# Antibody Fv design against a DUF4258 domain-containing protein

The target is a DUF4258 domain-containing protein from Desulfonatronovibrionaceae.

Target sequence (residues cited without a prefix): MNTLVKMQEALEKRNIIWRRHVLSRMLERNISRDDVFNAIQDGEIIESYPEDKPYPSYLISGFSGNKRIHVVASWDDGAQAVYIITAYIPDEDHFQENGIARKARQ

Starting Fv (H: for heavy and L: for light, each chain numbered sequentially): VH: EVQLQQSGPELVKPGASVKVSCKASGYTSTNGRMYWVKQNHGESLEWIAYIRIPNGITFYNQKFQGKATVTLDKSSSTAFMHLNSLTSEDSAVYYCARSHGTDLFWGQGTLVTVSA VL: QAVVTQESALTTSPGETVTLTCRSSTGAIADGVRVNWVQEKPDHLFSGLIGVASYRLPGVPARFSGSLTGDKAVLTITGAQTEDEAIYFCALTDNRTAVFGGGTKLTVL

Modelled complex:
């Protein structure tokens, strides 16, 4: 099952829900709603969290223009809806230069 | 290694249609964009359209709306571009190019010649 | 979308550093606009160099670097070689459109 494709289709239908406080945190990080949209549309799932409640969630890494954006999103399969939980720009302390592979600790 | 193999050259008469194919091999990813690009005689490049892989959603340069139609056959990993109502101004080399993440790969080009 | 402008031609010598530029007619390159660099060698051989801003594609020599400075995108070739003689295109793309520059013909003498 390709959950990312389902999320991308839901975004085209504007079936996207922003979790409480996520928009204010995005503003602090200079990440727009369009940045999140672009990152999901051109991105890939790099981690999956199947035990998350109420819905499984995924870490998506993608680009908005020349910025790599990480988006944590959950997928409601019943409603065919994407919930945006958080978005951030990956930093060098936790991810390698490619922005995808996690750095090993010391 | 990722490769994009395009169909061979086309020689056609004005008013005809052509269908250019672009077959991808060597990919491990399931998503991306397939772009179609026209190279004019003066060597300039024009973007025609792109199609999202695998869901098939398309976006067109307004200049080519009505002229070009792009499609995707998921079962064969092949993208297609159909050009209708050809004129001599459509004579060009046409490319497919595929992007995913930071990757960008180009096909070898397909020469289309429209001659009476 | 806007017109994308590049130098029409540049000449350099082996070992020199050369800089190619790419500008949008609308000024600053907007957030959400991706910059690609592509090399065309004789017989219409197109190869991607820079897929997103500064990310070199696999197999591209380290002498090629991309950057985004103010209102322009820049491709730098540090220590140009004779095989770098080619036409270089930039492209500006977003989620709906793409626009190519006119291309820069680089001559290495």
């Amino acid at each position: 099952m390709n959950t990312l494709v389902k999320m991308q289709e839901a975004l085209e239908k504007r079936n996207i829900i922003w979790r409480r406080h996520v928009l204010s945190r995005m503003l602090e990080r200079n990440i727009s709603r369009d940045d999140v949209f672009n990152a999901i549309q051109d991105g890939e799932i790099i981690e999956s969290y199947p035990e998350d409640k109420p819905y499984p969630s995924y870490l998506i890494s993608g680009f908005s223009g020349n910025k790599r954006i990480h988006v944590v999103a959950s997928w409601d399969d019943g409603a065919q809806a994407v919930y945006i939980i958080t978005a951030y720009i990956p930093d060098e302390d936790h991810f390698q230069e490619n922005g995808i592979a996690r750095k090993a600790r010391q | 290694e990722v490769q994009l193999q395009q169909s061979g050259p086309e020689l056609v008469k004005p008013g005809a249609s052509v269908k250019v194919s672009c077959k991808a091999s060597g990919y491990t990813s399931t998503n991306g964009r397939m772009y179609w690009v026209k190279q004019n005689h003066g060597e300039s490049l024009e973007w025609i359209a792109y199609i999202r892989i695998p869901n098939g959603i398309t976006f067109y340069n307004q200049k080519f709306q009505g002229k070009a139609t792009v499609t995707l056959d998921k079962s064969s990993s092949t993208a297609f571009m159909h050009l209708n109502s050809l004129t001599s101004e459509d004579s060009a080399v046409y490319y497919c190019a595929r992007s995913h993440g930071t990757d960008l790969f180009w096909g070898q080009g397909t020469l289309v010649t429209v001659s009476a | 979308q806007a017109v994308v402008t590049q130098e029409s031609a540049l000449t350099t010598s082996p070992g020199e550093t050369v800089t190619l530029t790419c500008r949008s007619s609308t000024g600053a390159i907007a957030d959400g606009v991706r910059v690609n660099w592509v090399q065309e060698k004789p017989d219409h051989l197109f190869s991607g160099l820079i897929g997103v801003a500064s990310y070199r594609l696999p197999g591209v020599p380290a002498r090629f670097s991309g950057s985004l400075t103010g209102d322009k995108a820049v491709l730098t070739i540090t220590g140009a070689q004779t095989e770098d003689e080619a036409i270089y295109f930039c492209a500006l793309t977003d989620n709906r459109t793409a626009v190519f520059g006119g291309g820069t013909k680089l001559t290495v003498l």

All structures and binding effects here are computed rather than measured, and they may be mistaken.

Trial 1. The first swaps are H:N55D+L:V52F. H:N55 only grazes E9, while L:V52 rests against F63 and N66. Predicted binding is much weaker, and the starting design remains the current lead. The variant has no reliable placement on the target. An aspartate near E9 may be repelled, and phenylalanine may be too large for the space beside F63, but the two effects cannot be separated.

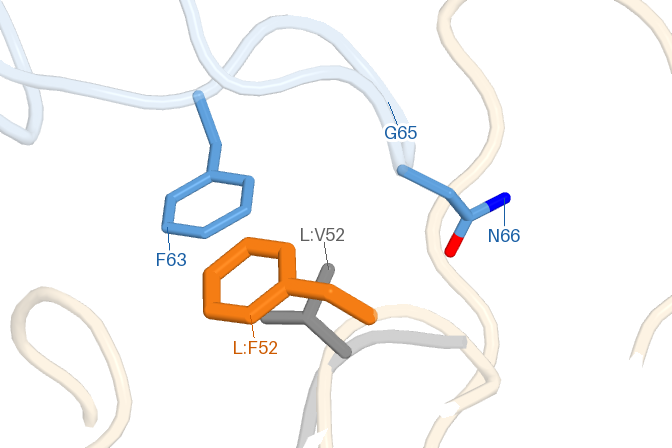
L:V52F is shown with target F63, G65 and N66, with the old side chain in gray, the new one in orange and target residues in blue. Here and below, any dashes link polar atoms that lie close in one sampled model; only those that persist from model to model count as bonds in the text.

Trial 2. In H:G101D+L:V33F, the glycine being replaced has no lasting contact with the target, and the valine hydrogen-bonds to N66 through its backbone. Predicted affinity is higher, and both swaps enter the current lead. H:D101 forms a salt bridge with R68, while L:F33 keeps the backbone bond, which needs no particular side chain. The new charge pair is the likelier source of the gain, though neither swap is tested alone.

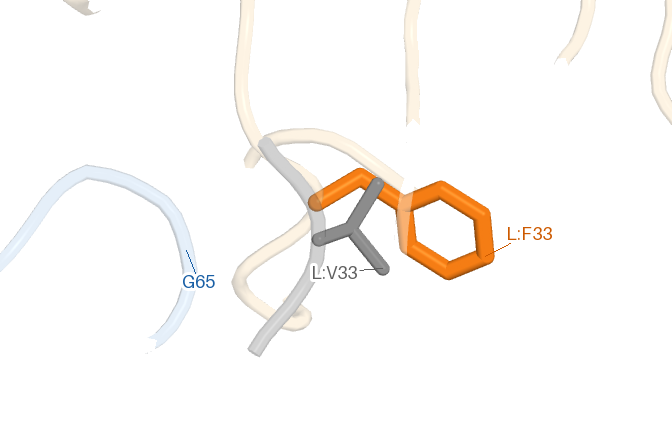
L:V33F is shown with target G65.

Trial 3. Next comes H:R52P+L:Y55W. H:R52 forms a salt bridge with D42, and L:Y55 lies against F63 and N98 while hydrogen-bonding to the backbone of E97. The predicted effect is strongly negative, so the pair is dropped. H:P52 makes no stable contact, L:W55 lies against F63 and R68 without the hydrogen bond, and H:I57 loses touch with E12. Proline removes a charge and restricts the backbone, which may disturb the rest of CDR-H2.

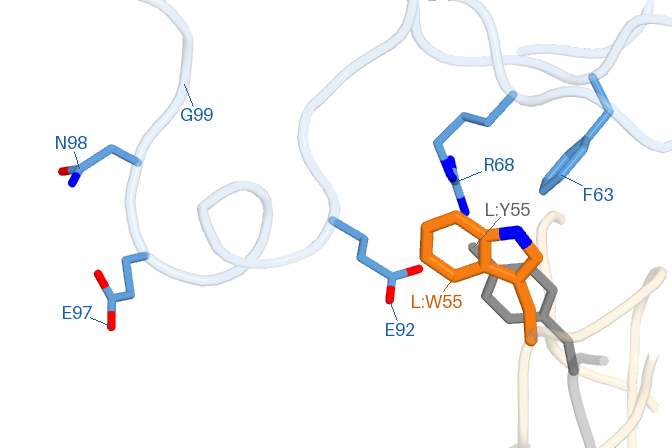
L:Y55W is shown with target F63, R68, E92, E97, N98 and G99.

Trial 4. H:I57K+L:R34P replaces an isoleucine that leans on E12 and an arginine that lies along F63 and G65. Predicted affinity is far lower, and the current lead stands. No dependable binding pose emerges. Lysine should suit a neighboring glutamate, so suspicion falls on the proline. It removes a positive charge and could distort the stretch of CDR-L1 where L:F33 and L:V35 make backbone bonds to N66.

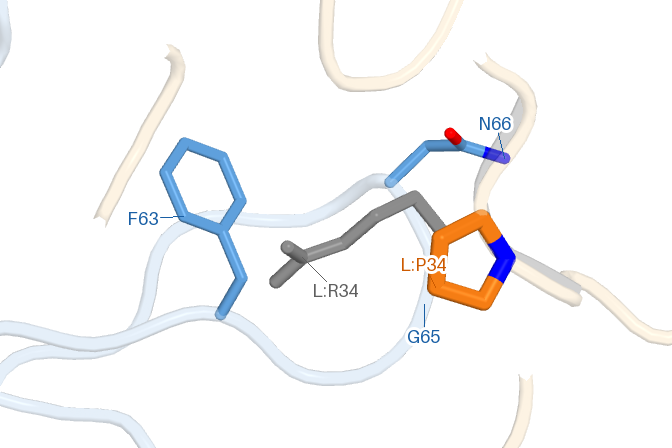
L:R34P is shown with target F63, G65 and N66.

Trial 5. Both swaps in L:R34M+L:V52I sit near F63, with L:R34 also touching G65 and L:V52 also touching N66. The variant is set aside because its predicted binding is much weaker. L:M34 retains G65 but loses F63, and L:I52 has the same partners as valine. Methionine offers much of arginine's length without its charge, which may matter on this acidic part of the target. Isoleucine's extra carbon could also strain a close fit.

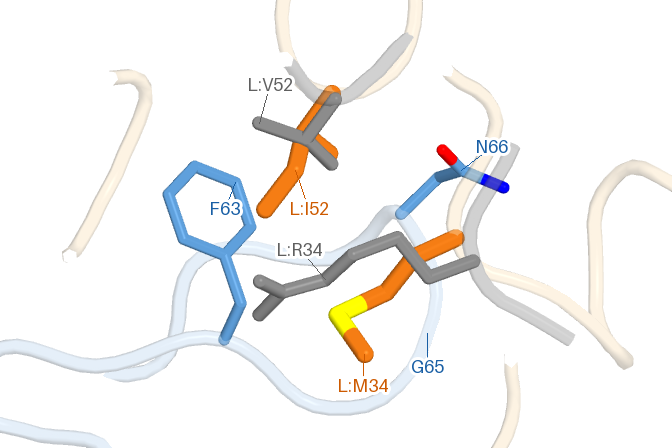
L:V52I and L:R34M are shown with target F63, G65 and N66.

Trial 6. L:R34Y+L:N95Q changes the arginine on F63 and G65 together with an asparagine that only brushes N38 in the current lead. The predicted effect is large and negative, and neither swap is kept. Yet L:Y34 hydrogen-bonds to D42 and the backbone of F63 and sits against F63, S64 and G65, while L:Q95 settles onto N38. These contacts do not explain the loss. The missing positive charge is one possible cause.

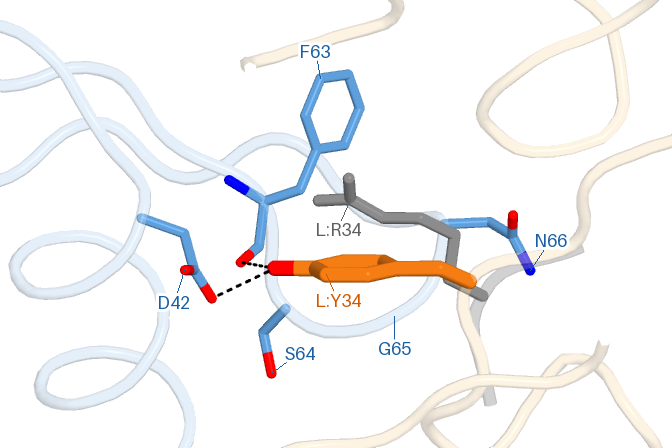
L:R34Y is shown with target D42, F63, S64, G65 and N66.

Trial 7. H:P54L+H:I57K alters CDR-H2, where the proline touches V5 and the isoleucine touches E12. Predicted binding is stronger, and this variant becomes the current lead. H:L54 covers both L4 and V5 of the target helix, and H:K57 adds a salt bridge to its contact with E12. H:N55 gains a hydrogen bond to Q8, although L:Y55 loses N98. Matching nonpolar to nonpolar and base to acid plausibly accounts for the gain, which belongs to the pair. The result also supports proline as the problem in trial 4.

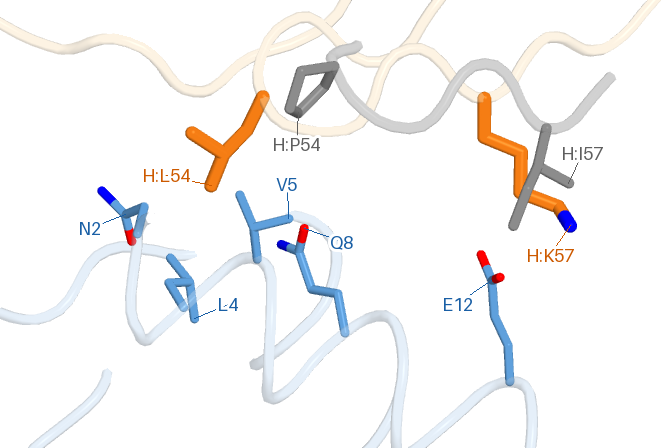
H:P54L and H:I57K are shown with target N2, L4, V5, Q8 and E12.

Trial 8. With L:R34K+L:N95L, the swaps again fall on the arginine beside F63 and G65 and the asparagine at the edge of N38. Predicted affinity is about the same, so the current lead is retained. L:K34 touches F63 and forms a salt bridge with D42, and L:L95 nestles against F37, N38, Q41 and D42. H:N55 moves from Q8 to V5, H:R52 loses its bridge to D42, and H:K57 no longer rests on E12. Gains and losses may cancel. Lysine's tolerance suggests that positive charge matters at L:34.

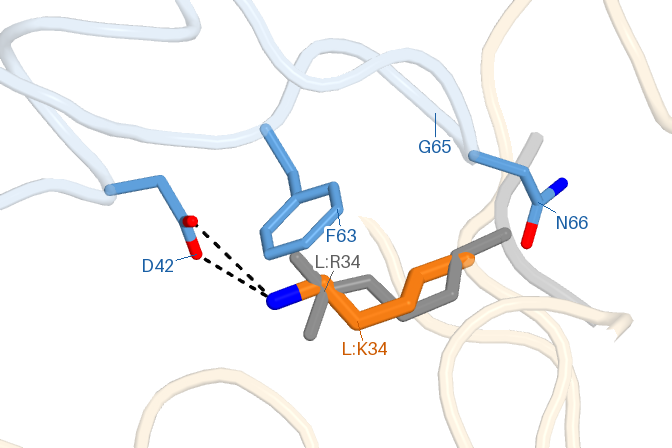
L:R34K is shown with target D42, F63, G65 and N66.

Trial 9. H:R33K+L:Y55P acts on an arginine paired with D42 and a tyrosine resting on F63. Here predicted binding is weaker, and the swaps are discarded. H:K33 scarcely reaches D42, and L:P55 has no persistent target contact. H:R52 also loses its bridge to D42, while H:N31 picks up a contact with E44. Lysine keeps the charge but may lack the reach and hydrogen-bonding geometry of arginine. Losing the aromatic contact with F63 could contribute as well.

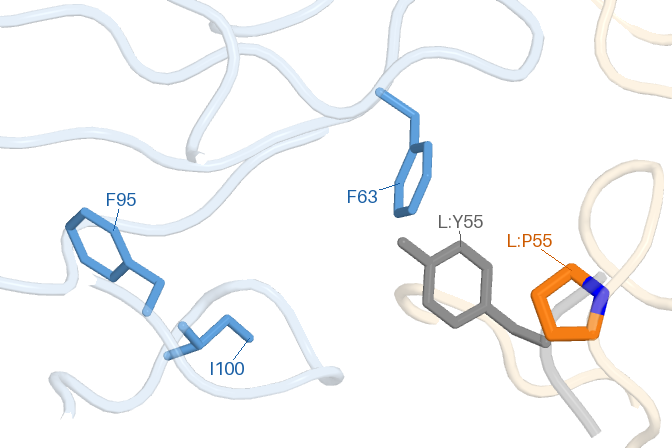
L:Y55P is shown with target F63, F95 and I100.

Trial 10. The swaps H:N55S+L:N95L replace the asparagine bonded to Q8 and the one that skims N38. The predicted effect is roughly neutral, leaving the current lead in place. H:S55 touches V5, and L:L95 again meets F37, N38, Q41 and D42. H:L54 gains N2 and L:R34 gains a bridge to D42, while H:R52 loses its own and H:K57 ceases to lie against E12. Both variants carrying L:L95 show this exchange at D42, so the leucine may rearrange the interface without improving it.

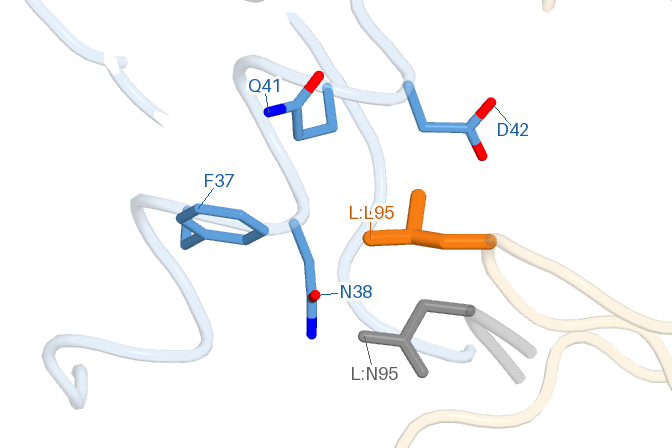
L:N95L is shown with target F37, N38, Q41 and D42.

Trial 11. In H:L54Y+L:R34L, the outgoing leucine covers L4 and V5, and the outgoing arginine lies on F63 and G65. Predicted affinity is much lower, and the variant is not pursued. Its position on the target is too uncertain to assign contacts. Tyrosine may be too bulky against the helix, but the loss of charge at L:34 could be enough by itself.

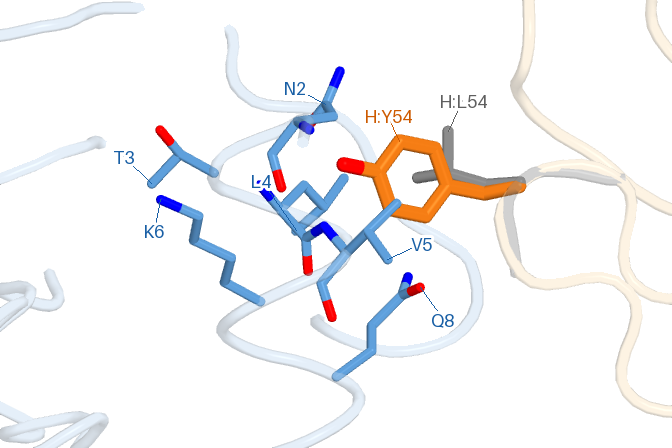
H:L54Y is shown with target N2, T3, L4, V5, K6 and Q8, with the variant laid onto the earlier design's pose.

Trial 12. H:R33L+L:R34L replaces the arginine bridging to D42 and the arginine alongside F63 and G65. The current lead is kept, as predicted binding is far weaker. The variant finds no convincing pose. Leucine cannot form a salt bridge, so removing both charges probably leaves D42 poorly compensated as the antibody approaches.

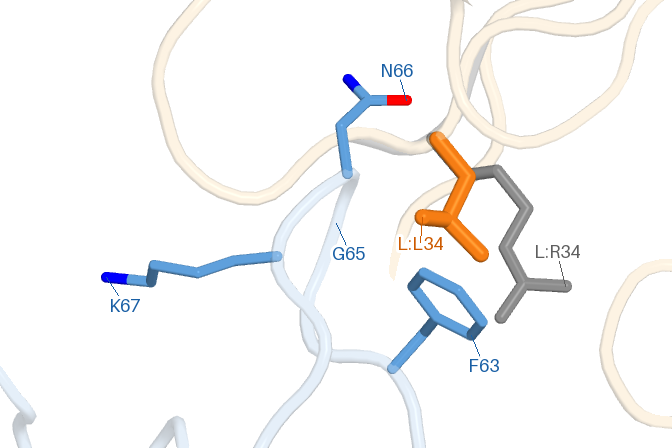
L:R34L is shown with target F63, G65, N66 and K67, with the variant laid onto the earlier design's pose.

Trial 13. H:S29K+H:K57W changes a serine hydrogen-bonded to E44 and the lysine that both rests on E12 and pairs with its charge. Predicted affinity is essentially unchanged, and the swaps are not adopted. H:K29 makes no sustained contact, while H:W57 spreads across E9 and E12. The broad indole ring may make up for the lost polar interactions, which suggests that neither is indispensable.

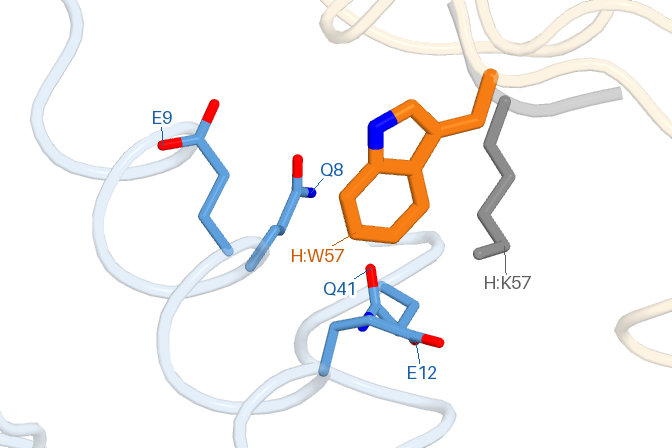
H:K57W is shown with target Q8, E9, E12 and Q41.

Trial 14. For H:R33V+L:V35D, the original contacts are the arginine's salt bridge with D42 and the valine's backbone bond to N66. The predicted effect is sharply negative, and the current lead holds. No trustworthy arrangement of the complex results. Valine cannot pair with D42. Aspartate could in principle keep the backbone bond, but a charge at L:35 may unsettle the loop that presents it.

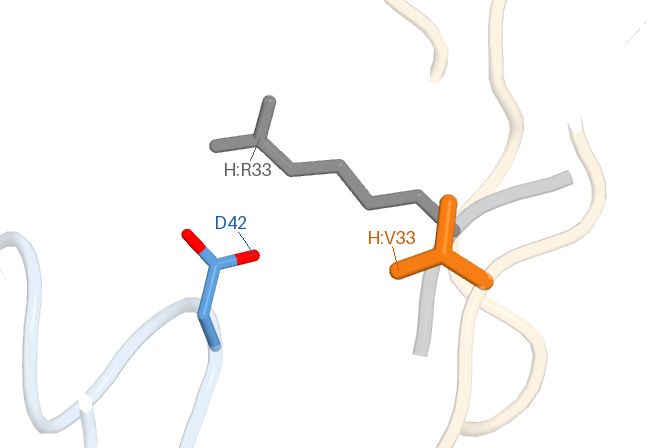
H:R33V is shown with target D42, with the variant laid onto the earlier design's pose.

Trial 15. H:K57I+L:V52F restores isoleucine in place of the lysine paired with E12 and enlarges the valine against F63 and N66. Predicted binding is much weaker, so neither swap is carried forward. H:I57 has no consistent contact. L:F52 still meets F63 and N66, but L:R34 leaves F63 and bridges to D42. The ring may crowd its neighbors, in keeping with trials 1 and 5, although losing the E12 interaction probably also counts.

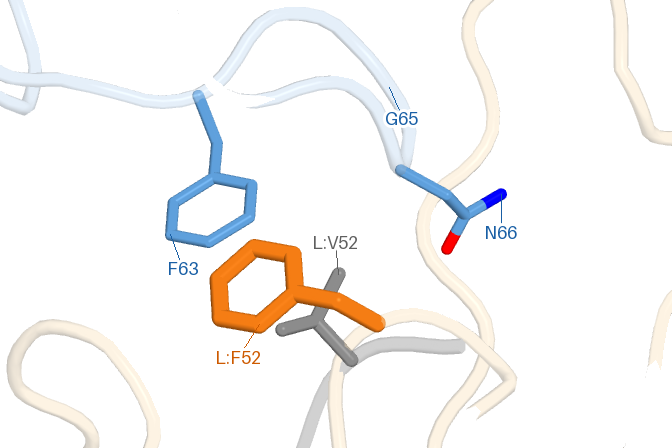
L:V52F is shown with target F63, G65 and N66.

The best design is the one from trial 7, carrying H:P54L+H:I57K+H:G101D+L:V33F. Its predicted affinity is far higher than that of the starting design, and its interface is modelled with moderate confidence.

Final Fv: VH: EVQLQQSGPELVKPGASVKVSCKASGYTSTNGRMYWVKQNHGESLEWIAYIRILNGKTFYNQKFQGKATVTLDKSSSTAFMHLNSLTSEDSAVYYCARSHDTDLFWGQGTLVTVSA VL: QAVVTQESALTTSPGETVTLTCRSSTGAIADGFRVNWVQEKPDHLFSGLIGVASYRLPGVPARFSGSLTGDKAVLTITGAQTEDEAIYFCALTDNRTAVFGGGTKLTVL

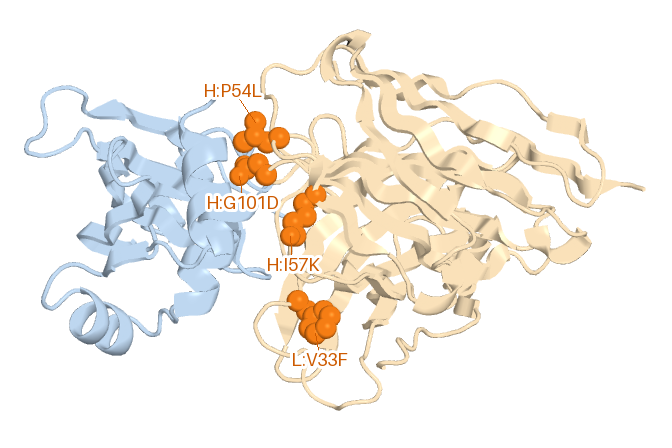
The final complex is shown with the target in pale blue, the binder in pale orange and the side chains that differ from the start as orange spheres.

The predictions favor a binder that answers the target's charges. D42 is best served by arginines at H:33 and H:52, with arginine or lysine nearby at L:34. Aspartate at H:101 pairs with R68, and lysine at H:57 pairs with E12, although tryptophan appears acceptable there. Leucine at H:54 suits the nonpolar L4 and V5, with a small neutral polar residue beside it at H:55. Around F63, the favored side chains are a compact valine at L:52 and tyrosine at L:55, supported by H:T102. N66 is held by the backbone at L:33, L:35 and L:53, so loop shape probably matters most there, while H:N31 and H:H100 hydrogen-bond to the backbone of G43 and to E44, respectively.

The predictions argue against uncharged residues at L:34, replacing H:R33, enlarging L:V52, and introducing proline at H:52, L:34 or L:55. Aspartate at H:55 or L:35 and tyrosine at H:54 are also suspect, while leucine at L:95 adds contacts without evident benefit. Because every trial changes a pair of residues, these preferences are inferences, firmest where the same pattern recurs with different partners.